Fitting a minibinder to the UPF0301 protein SLUN_15130

How does a small protein hold a surface that is part grease and part charge? This site on the UPF0301 protein SLUN_15130 posed that problem, with hydrophobic side chains lying among acidic ones, many of them on loops. A partner had to cover the former without burying the latter unpaired. The structures and binding outcomes we will look at were estimated by computation and have not been measured.

The target sequence: MTEVSSLTGRLLVASPALADPNFDRAVVLLLDHDDEGSLGVVINRPTPVVVGDILESWAALAGEPGVVFHGGPVSLDSALGVAVIPGDEGPLGWRRVYGAIGLVDLETPPELLSAALGSLRIFAGYAGWGPGQLEDELNDGAWYVVESEPGDVSSPRPESLWRAVLRRQRSELAMFATYPDDPSLN

The 70-residue starting binder: QERFAVYPDEEDPDKINFVFADKGIKFHWMTLPKEDGEKVMEAKKRGDAVYIDQENKKVILESGEELPLQ

Folding the sequences together gives this model.
Amino acid sequence: MTEVSSLTGRLLVASPALADPNFDRAVVLLLDHDDEGSLGVVINRPTPVVVGDILESWAALAGEPGVVFHGGPVSLDSALGVAVIPGDEGPLGWRRVYGAIGLVDLETPPELLSAALGSLRIFAGYAGWGPGQLEDELNDGAWYVVESEPGDVSSPRPESLWRAVLRRQRSELAMFATYPDDPSLN
Amino acid sequence: QERFAVYPDEEDPDKINFVFADKGIKFHWMTLPKEDGEKVMEAKKRGDAVYIDQENKKVILESGEELPLQ
């Protein structure tokens, strides 16, 4: 088969021209990608909501800055936990997505994960694409597809992540990291 | 004591965000008018009891004052 492989576990990096408020300078981690559609979380959009204020039992495990992130515009009432757990086996309550990155069942007692946990990030909502929709957006140049690293989803510097991901590429993508940020900063 | 986050909206200065999670770990993203939200922020800073009537979409201060959520 010479067809394009699944994009699950890859990053979608919003092109500089993408101005949709939901995705301006967004970095999306794809959690699922198949012919029925795609699902991901925006990993660089923190909210002011401190995890300990609303999900107390998870507060100690949530990585800096310890806040809920806006995962995307779909189902903002939904909580998604994404955890990096190294090793070949995962604990109960965690399902591997790609490499060391997986999904947490937030109804699981946190102590079942704590010993294995490398990092944890809590998201409200997600990004979704219908059949063929992501492929169309890729063809239109809305997103760059790049490899993820486990530290991306739990980056302590979400405001810098868009540029950091682009800067580490070995292609012309790295020159986009020199683009001015928000014009209002000028 | 209910668990919630309350903070000014970055876009609309007349709104205060009020966010809580229910028992099913679902987030509820609500707002309060500025005046009501400031009362809730002050109550939280003082450590007052603050109650959430989720069914009727209101916050109840320790005084008994009821503040509609939007």
């Amino acid at each position: 088969m010479t067809e394009v492989s699944s994009l699950t576990g890859r990053l979608l990096v919003a092109s500089p021209a993408l101005a949709d408020p939901n995705f301006d300078r967004a970095v999306v981690l794809l959690l699922d990608h198949d012919d029925e559609g795609s699902l991901g979380v925006v990993i660089n959009r923190p909210t002011p909501v401190v995890v300990g204020d609303i999900l107390e039992s998870w507060a100690a495990l949530a990585g800096e800055p310890g806040v809920v992130f806006h995962g995307g515009p779909v189902s903002l009432d939904s909580a998604l936990g994404v955890a990096v757990i190294p090793g070949d086996e995962g604990p109960l309550g965690w399902r591997r997505v790609y490499g060391a990155i997986g999904l947490v069942d937030l109804e699981t007692p946190p102590e079942l994960l704590s010993a294995a946990l490398g990092s944890l990030r809590i998201f409200a909502g997600y990004a979704g694409w219908g059949p063929g929709q992501l492929e169309d957006e890729l063809n239109d140049g809305a997103w760059y597809v790049v490899e993820s690293e486990p530290g991306d989803v739990s980056s302590p510097r979400p405001e810098s992540l868009w540029r950091a991901v682009l800067r580490r590429q070995r292609s012309e993508l790295a020159m986009f990291a020199t683009y001015p940020d928000d014009p209002s900063l000028n | 004591q209910e668990r919630f986050a309350v903070y000014p909206d970055e876009e609309d200065p007349d709104k205060i965000n009020f966010v809580f999670a229910d028992k099913g770990i679902k987030f509820h993203w609500m707002t309060l008018p500025k005046e009501d939200g400031e009362k809730v922020m002050e109550a939280k800073k003082r450590g007052d009891a603050v109650y959430i009537d989720q069914e009727n979409k209101k916050v109840i201060l320790e005084s008994g004052e009821e503040l509609p959520l939007q």

The binder's third strand laid I25, F27 and W29 on the target's hydrophobic surface, while A5, Y7 and V19 gathered around the target's V49. Binder residues R3 and K44 formed salt bridges with the target's E56 and D53, respectively. Every swap was made in the binder, starting from the best design so far.

F27I with W29F shifted predicted binding sharply for the worse. F27 had covered the target's I54, L55, V68, D77, A79 and A124, while W29 had touched V49, L76 and A124 and hydrogen-bonded to the L76 backbone. The mutant could not be placed reliably, so we can only suspect that shrinking both side chains removed too much.

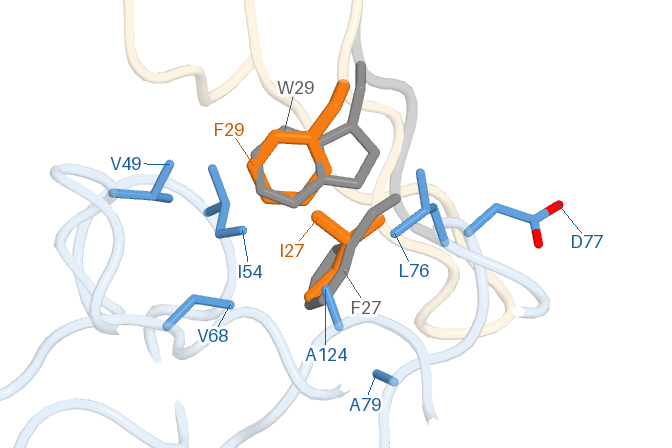
F27I and W29F near target V49, I54, L76, D77 and A124, with old side chains gray, new ones orange and target residues blue. Each close-up shows one of several predicted models, with close polar atoms joined by dashes; some don't hold up in repeat predictions, and the text doesn't count them.

For the binder carrying I25M and F27Q, predicted association was strongly disfavored relative to the best design so far. I25 had rested on the target's L55 and L106. Again no trustworthy arrangement emerged, though a polar glutamine would plausibly sit badly on the greasy patch under F27.

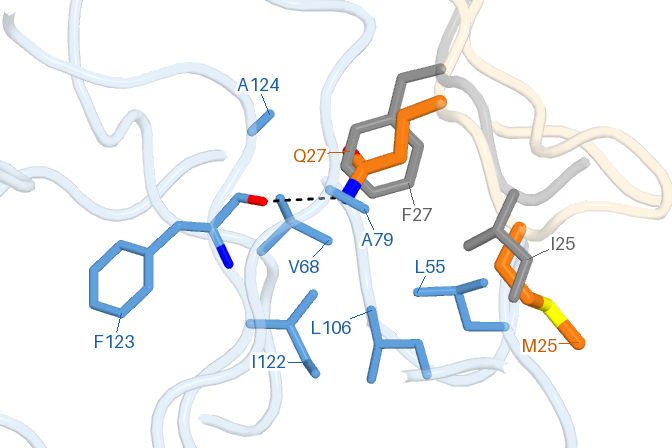
I25M and F27Q beside target L55, V68, A79, L106 and A124.

Y7Q with K26R yielded a binder predicted to grip less firmly. The tyrosine had spanned the target's P48 and V49, whereas glutamine reached only P48. R26 turned a faint contact with the target's D77 into a salt bridge, and binder F27 and W29 picked up target I122 and T47, but these gains apparently could not replace the ring.

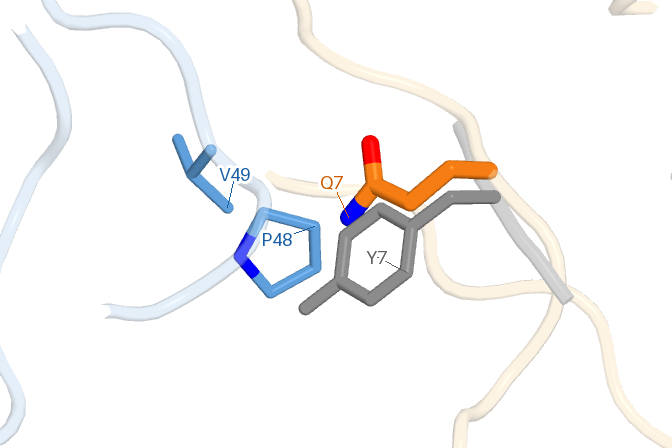
Y7Q beside target P48 and V49.

The computed verdict on I25K with F27L was improved binding. Leucine kept the backbone hydrogen bond to the target's D77 and still met I54, A79 and A124, while giving up L55 and V68. K25 merely brushed its surroundings, including the target's L106 and E107. Thinner contacts do not explain a gain, and neither swap could be credited alone. Both were carried forward in the new best design so far.

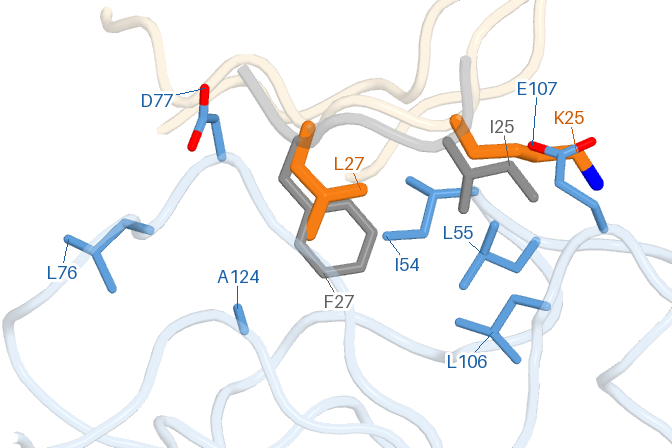
I25K and F27L among target I54, L55, D77, L106, E107 and A124.

According to the prediction, R3H with V19M made the binder worse at holding the target. Histidine hydrogen-bonded to the target's E56 but lost the arginine's salt bridge, as one would expect of a mostly neutral side chain. M19 reached beyond the target's V49 to I54, while binder A21 and L27 lost touch with I54. Lost charge or crowding could have been responsible.

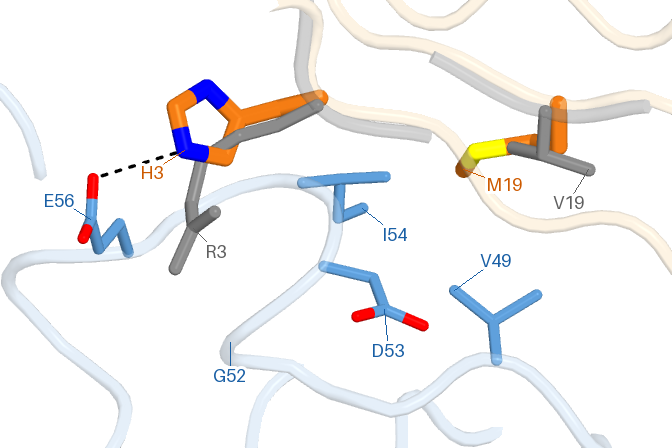
R3H and V19M near target V49, I54 and E56.

V19T with L27V moved predicted binding far in the unfavorable direction. Threonine still lay against the target's V49, but brought a hydroxyl to a hydrophobic contact. Valine kept the backbone bond to the target's D77 yet lost A79 and A124, probably because it was too short to reach them.

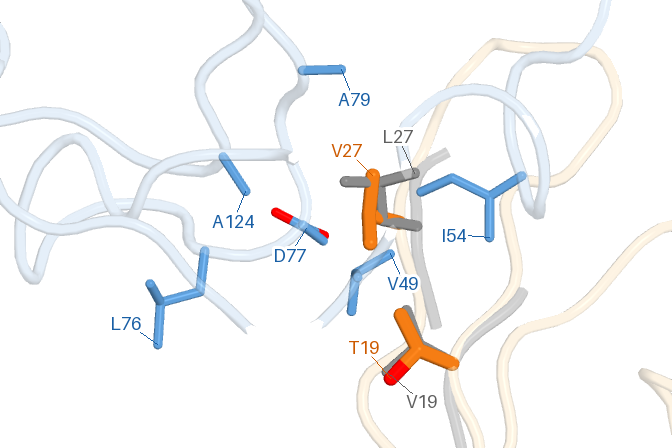
V19T and L27V with target V49, I54, D77, A79 and A124.

With A21M and W29D, computed association fell well below that of the best design so far. A21, on the second strand, had lain against the target's I54, perhaps with little room for methionine. Aspartate put a negative charge where tryptophan had covered the target's V49, L76 and A124. The complex was too uncertain for us to inspect either possibility.

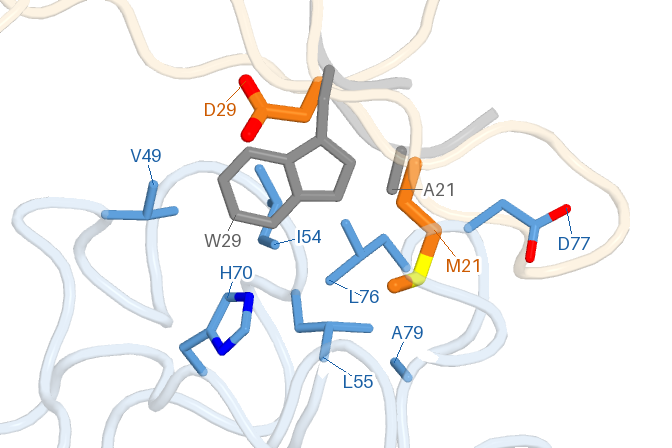
A21M and W29D near target V49, I54, L76 and D77.

Y7L with G24S gave a binder expected to grip much less firmly. Loop position 24 only grazed the target's E107, before and after. Leucine kept the target's P48 but missed V49, and binder A5 and V19 lost V49 too, with V19 moving onto I54. The ring may have been helping to seat that whole cluster.

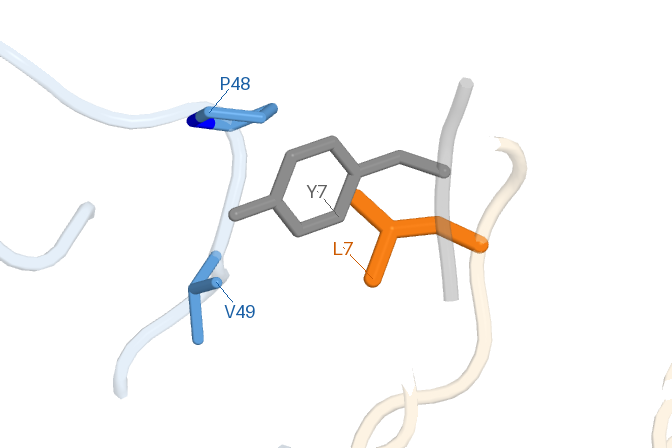
Y7L beside target P48 and V49.

For G24N with K25I, the modelled verdict was stronger binding. Asparagine, like glycine, scarcely met the target's E107. The restored isoleucine settled against the target's L106 and E107, where lysine had been loose, and binder K26 now leaned on D77, although A21 and L27 let go of I54. Better hydrophobic packing was a plausible reason, but asparagine may also have suited the loop. Both swaps were kept in the new best design so far.

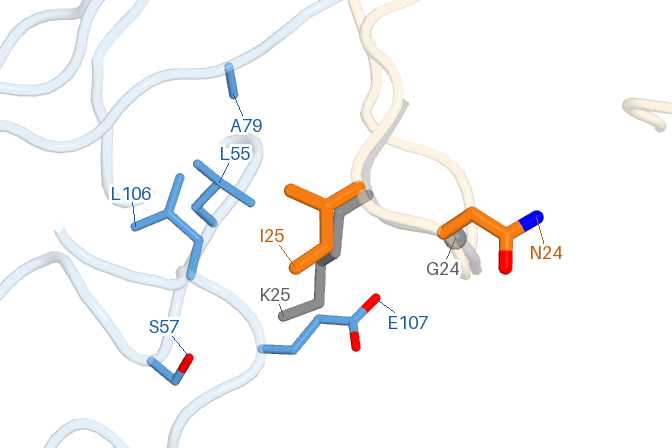
G24N and K25I near target L55, L106 and E107.

V19S with N24H was predicted to leave the binder far worse at holding on. Histidine remained at the fringe of the target's E107, while the small, polar serine largely gave up valine's contact with the target's V49. Binder K26 gained a salt bridge to the target's D77, which again accompanied a loss at V49 without rescuing it.

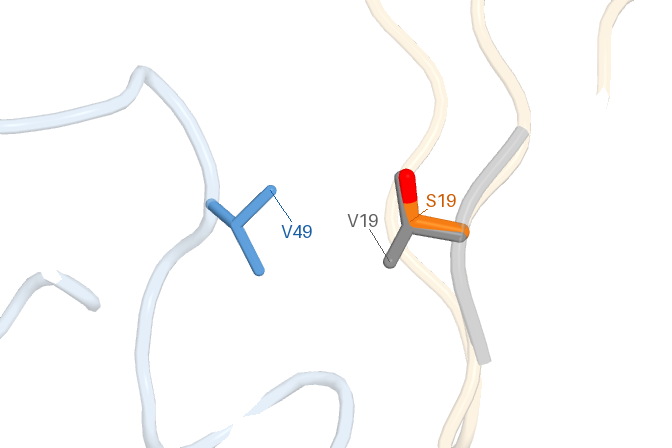
V19S beside target V49.

R3F with W29Y, placed in the best design so far, shifted predicted binding steeply downward. No dependable structure resulted. Chemically, phenylalanine could not replace the salt bridge to the target's E56, and tyrosine might not reproduce tryptophan's reach or its bond to the target's L76 backbone.

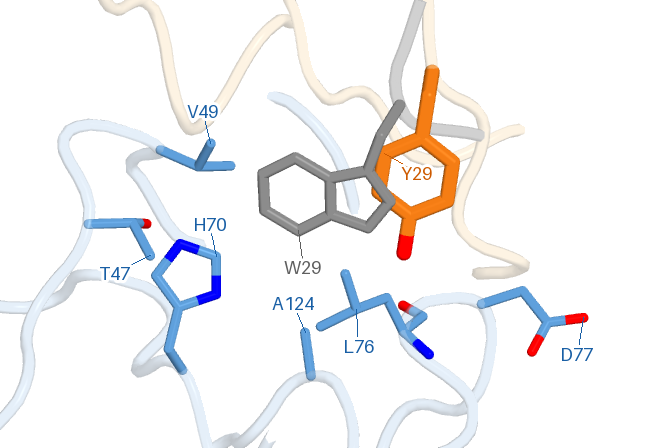
W29Y, laid onto the earlier design's pose, near target V49, L76 and A124.

For R3K with K57G, predicted association was on par with the best design so far. Lysine preserved the salt bridge to the target's E56, though not arginine's packing against it. Binder position 57, on the fifth strand, had no lasting target contact either way. The mutant was not adopted.

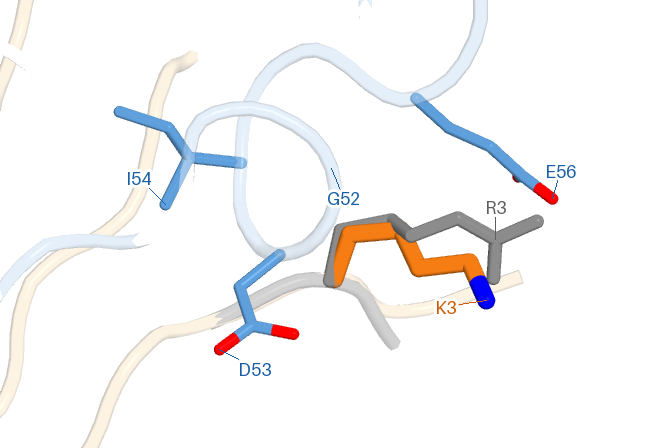
R3K near target D53, I54 and E56.

R3K with E42A produced a binder computed to grip about as firmly, and it too was set aside. K3 again paired with the target's E56, while binder position 42, in the first helix, stayed off the interface. Positive charge seemed to be what position 3 needed.

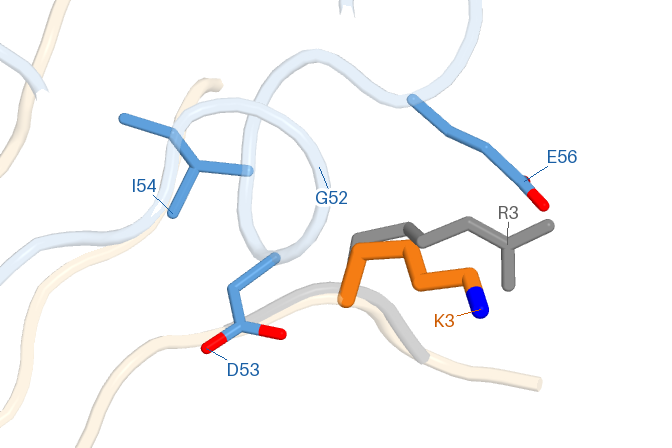
R3K with target G52, D53, I54 and E56.

The predicted verdict on F4N with A5S was reduced binding. Loop position 4 kept its backbone hydrogen bond to the target's D53, and serine, like alanine, touched the target's V49. However, binder K44 lost its salt bridge to D53. That indirect change, or a hydroxyl against V49, may have been the cost.

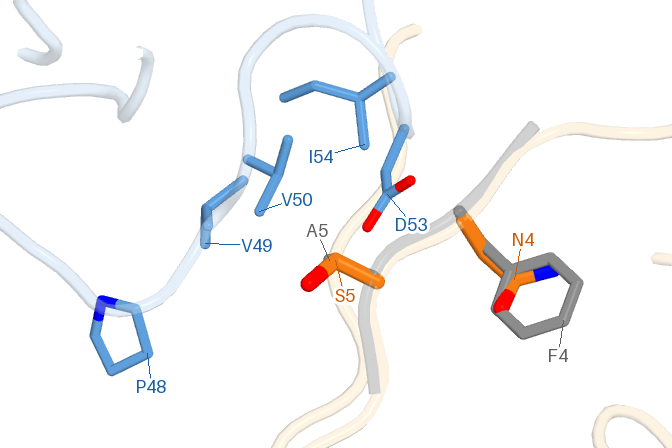
F4N and A5S near target V49, V50 and D53.

In the prediction, R3K with W29F made the binder poorer at holding the target. K3 maintained its salt bridge to the target's E56. Phenylalanine kept the target's A124 but lost V49 and L76, and it had no ring NH to offer the L76 backbone. Since R3K had been tolerated twice, W29F was the likely cause.

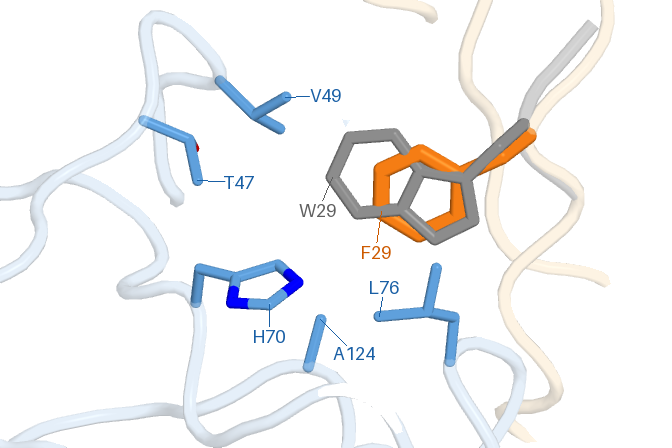
W29F beside target V49, L76 and A124.

F4V with A5T pushed predicted binding a long way down. T5 stayed against the target's V49 and added hydrogen bonds to D53 and the V50 backbone, but position 4 lost its backbone bond to the target's D53. Two adjacent branched side chains may have disturbed the fit, and the new bonds evidently did not compensate.

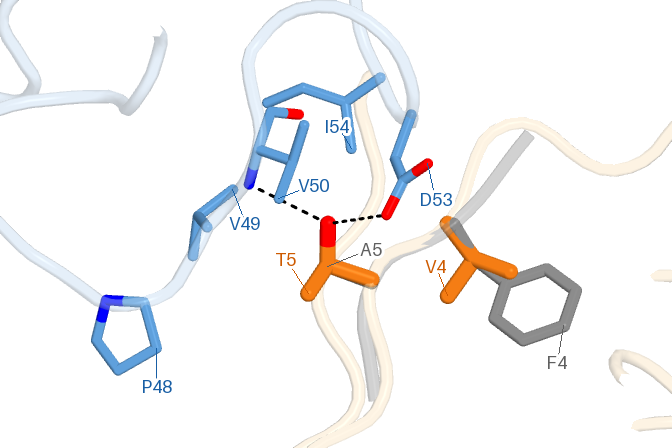
F4V and A5T near target V49, V50 and D53.

For the binder carrying Y7F and K26R, modelled association matched the best design so far, which stayed in place. Phenylalanine covered the target's P48 and V49 as tyrosine had, suggesting that the ring mattered more than its hydroxyl. R26 only skimmed the target's D77, on which lysine had rested.

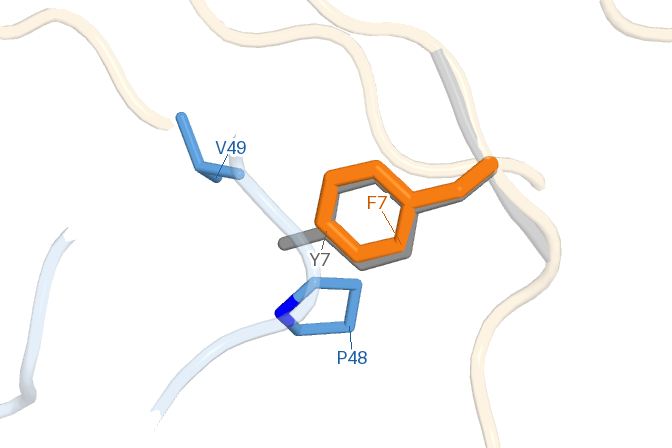
Y7F beside target P48 and V49.

The best design overall therefore differed from the start by G24N and F27L, with isoleucine back at position 25. It was predicted to bind far better than the starting binder, and its interface was modelled with confidence.

Its sequence: QERFAVYPDEEDPDKINFVFADKNIKLHWMTLPKEDGEKVMEAKKRGDAVYIDQENKKVILESGEELPLQ

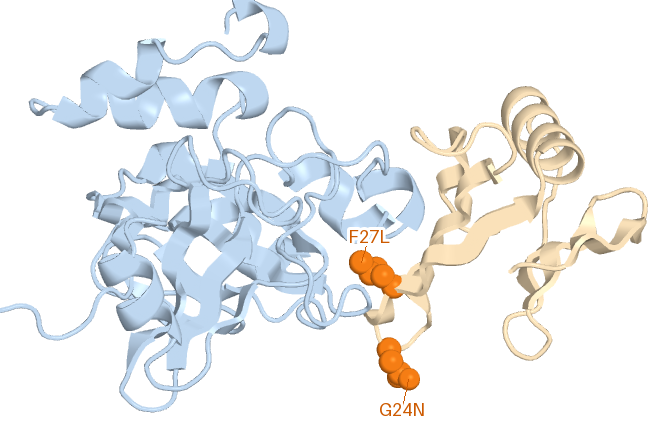
The final complex, with the target pale blue, the binder pale orange and side chains that differ from the start as orange spheres.

So what did this target want? Remembering that swaps came in pairs, the predictions favored a hydrophobic core on the binder's third strand: tryptophan at 29 against the target's V49, L76 and A124, leucine at 27 reaching A79 and A124 with its backbone bonded to D77, and isoleucine at 25 against L106. Asparagine in the preceding loop went with that arrangement. Around the target's V49, they favored alanine at binder position 5, an aromatic ring at 7 and valine at 19. At the acidic rim, they favored arginine or lysine at binder position 3 for the target's E56, with binder F4's backbone and K44 holding the target's D53.

The predictions argued against replacing W29, putting short branched or polar residues at binder position 27, bringing hydroxyls up to the target's V49, or removing the positive charge at binder position 3. Extra salt bridges and hydrogen bonds did not rescue mutants that gave up established packing or backbone pairing.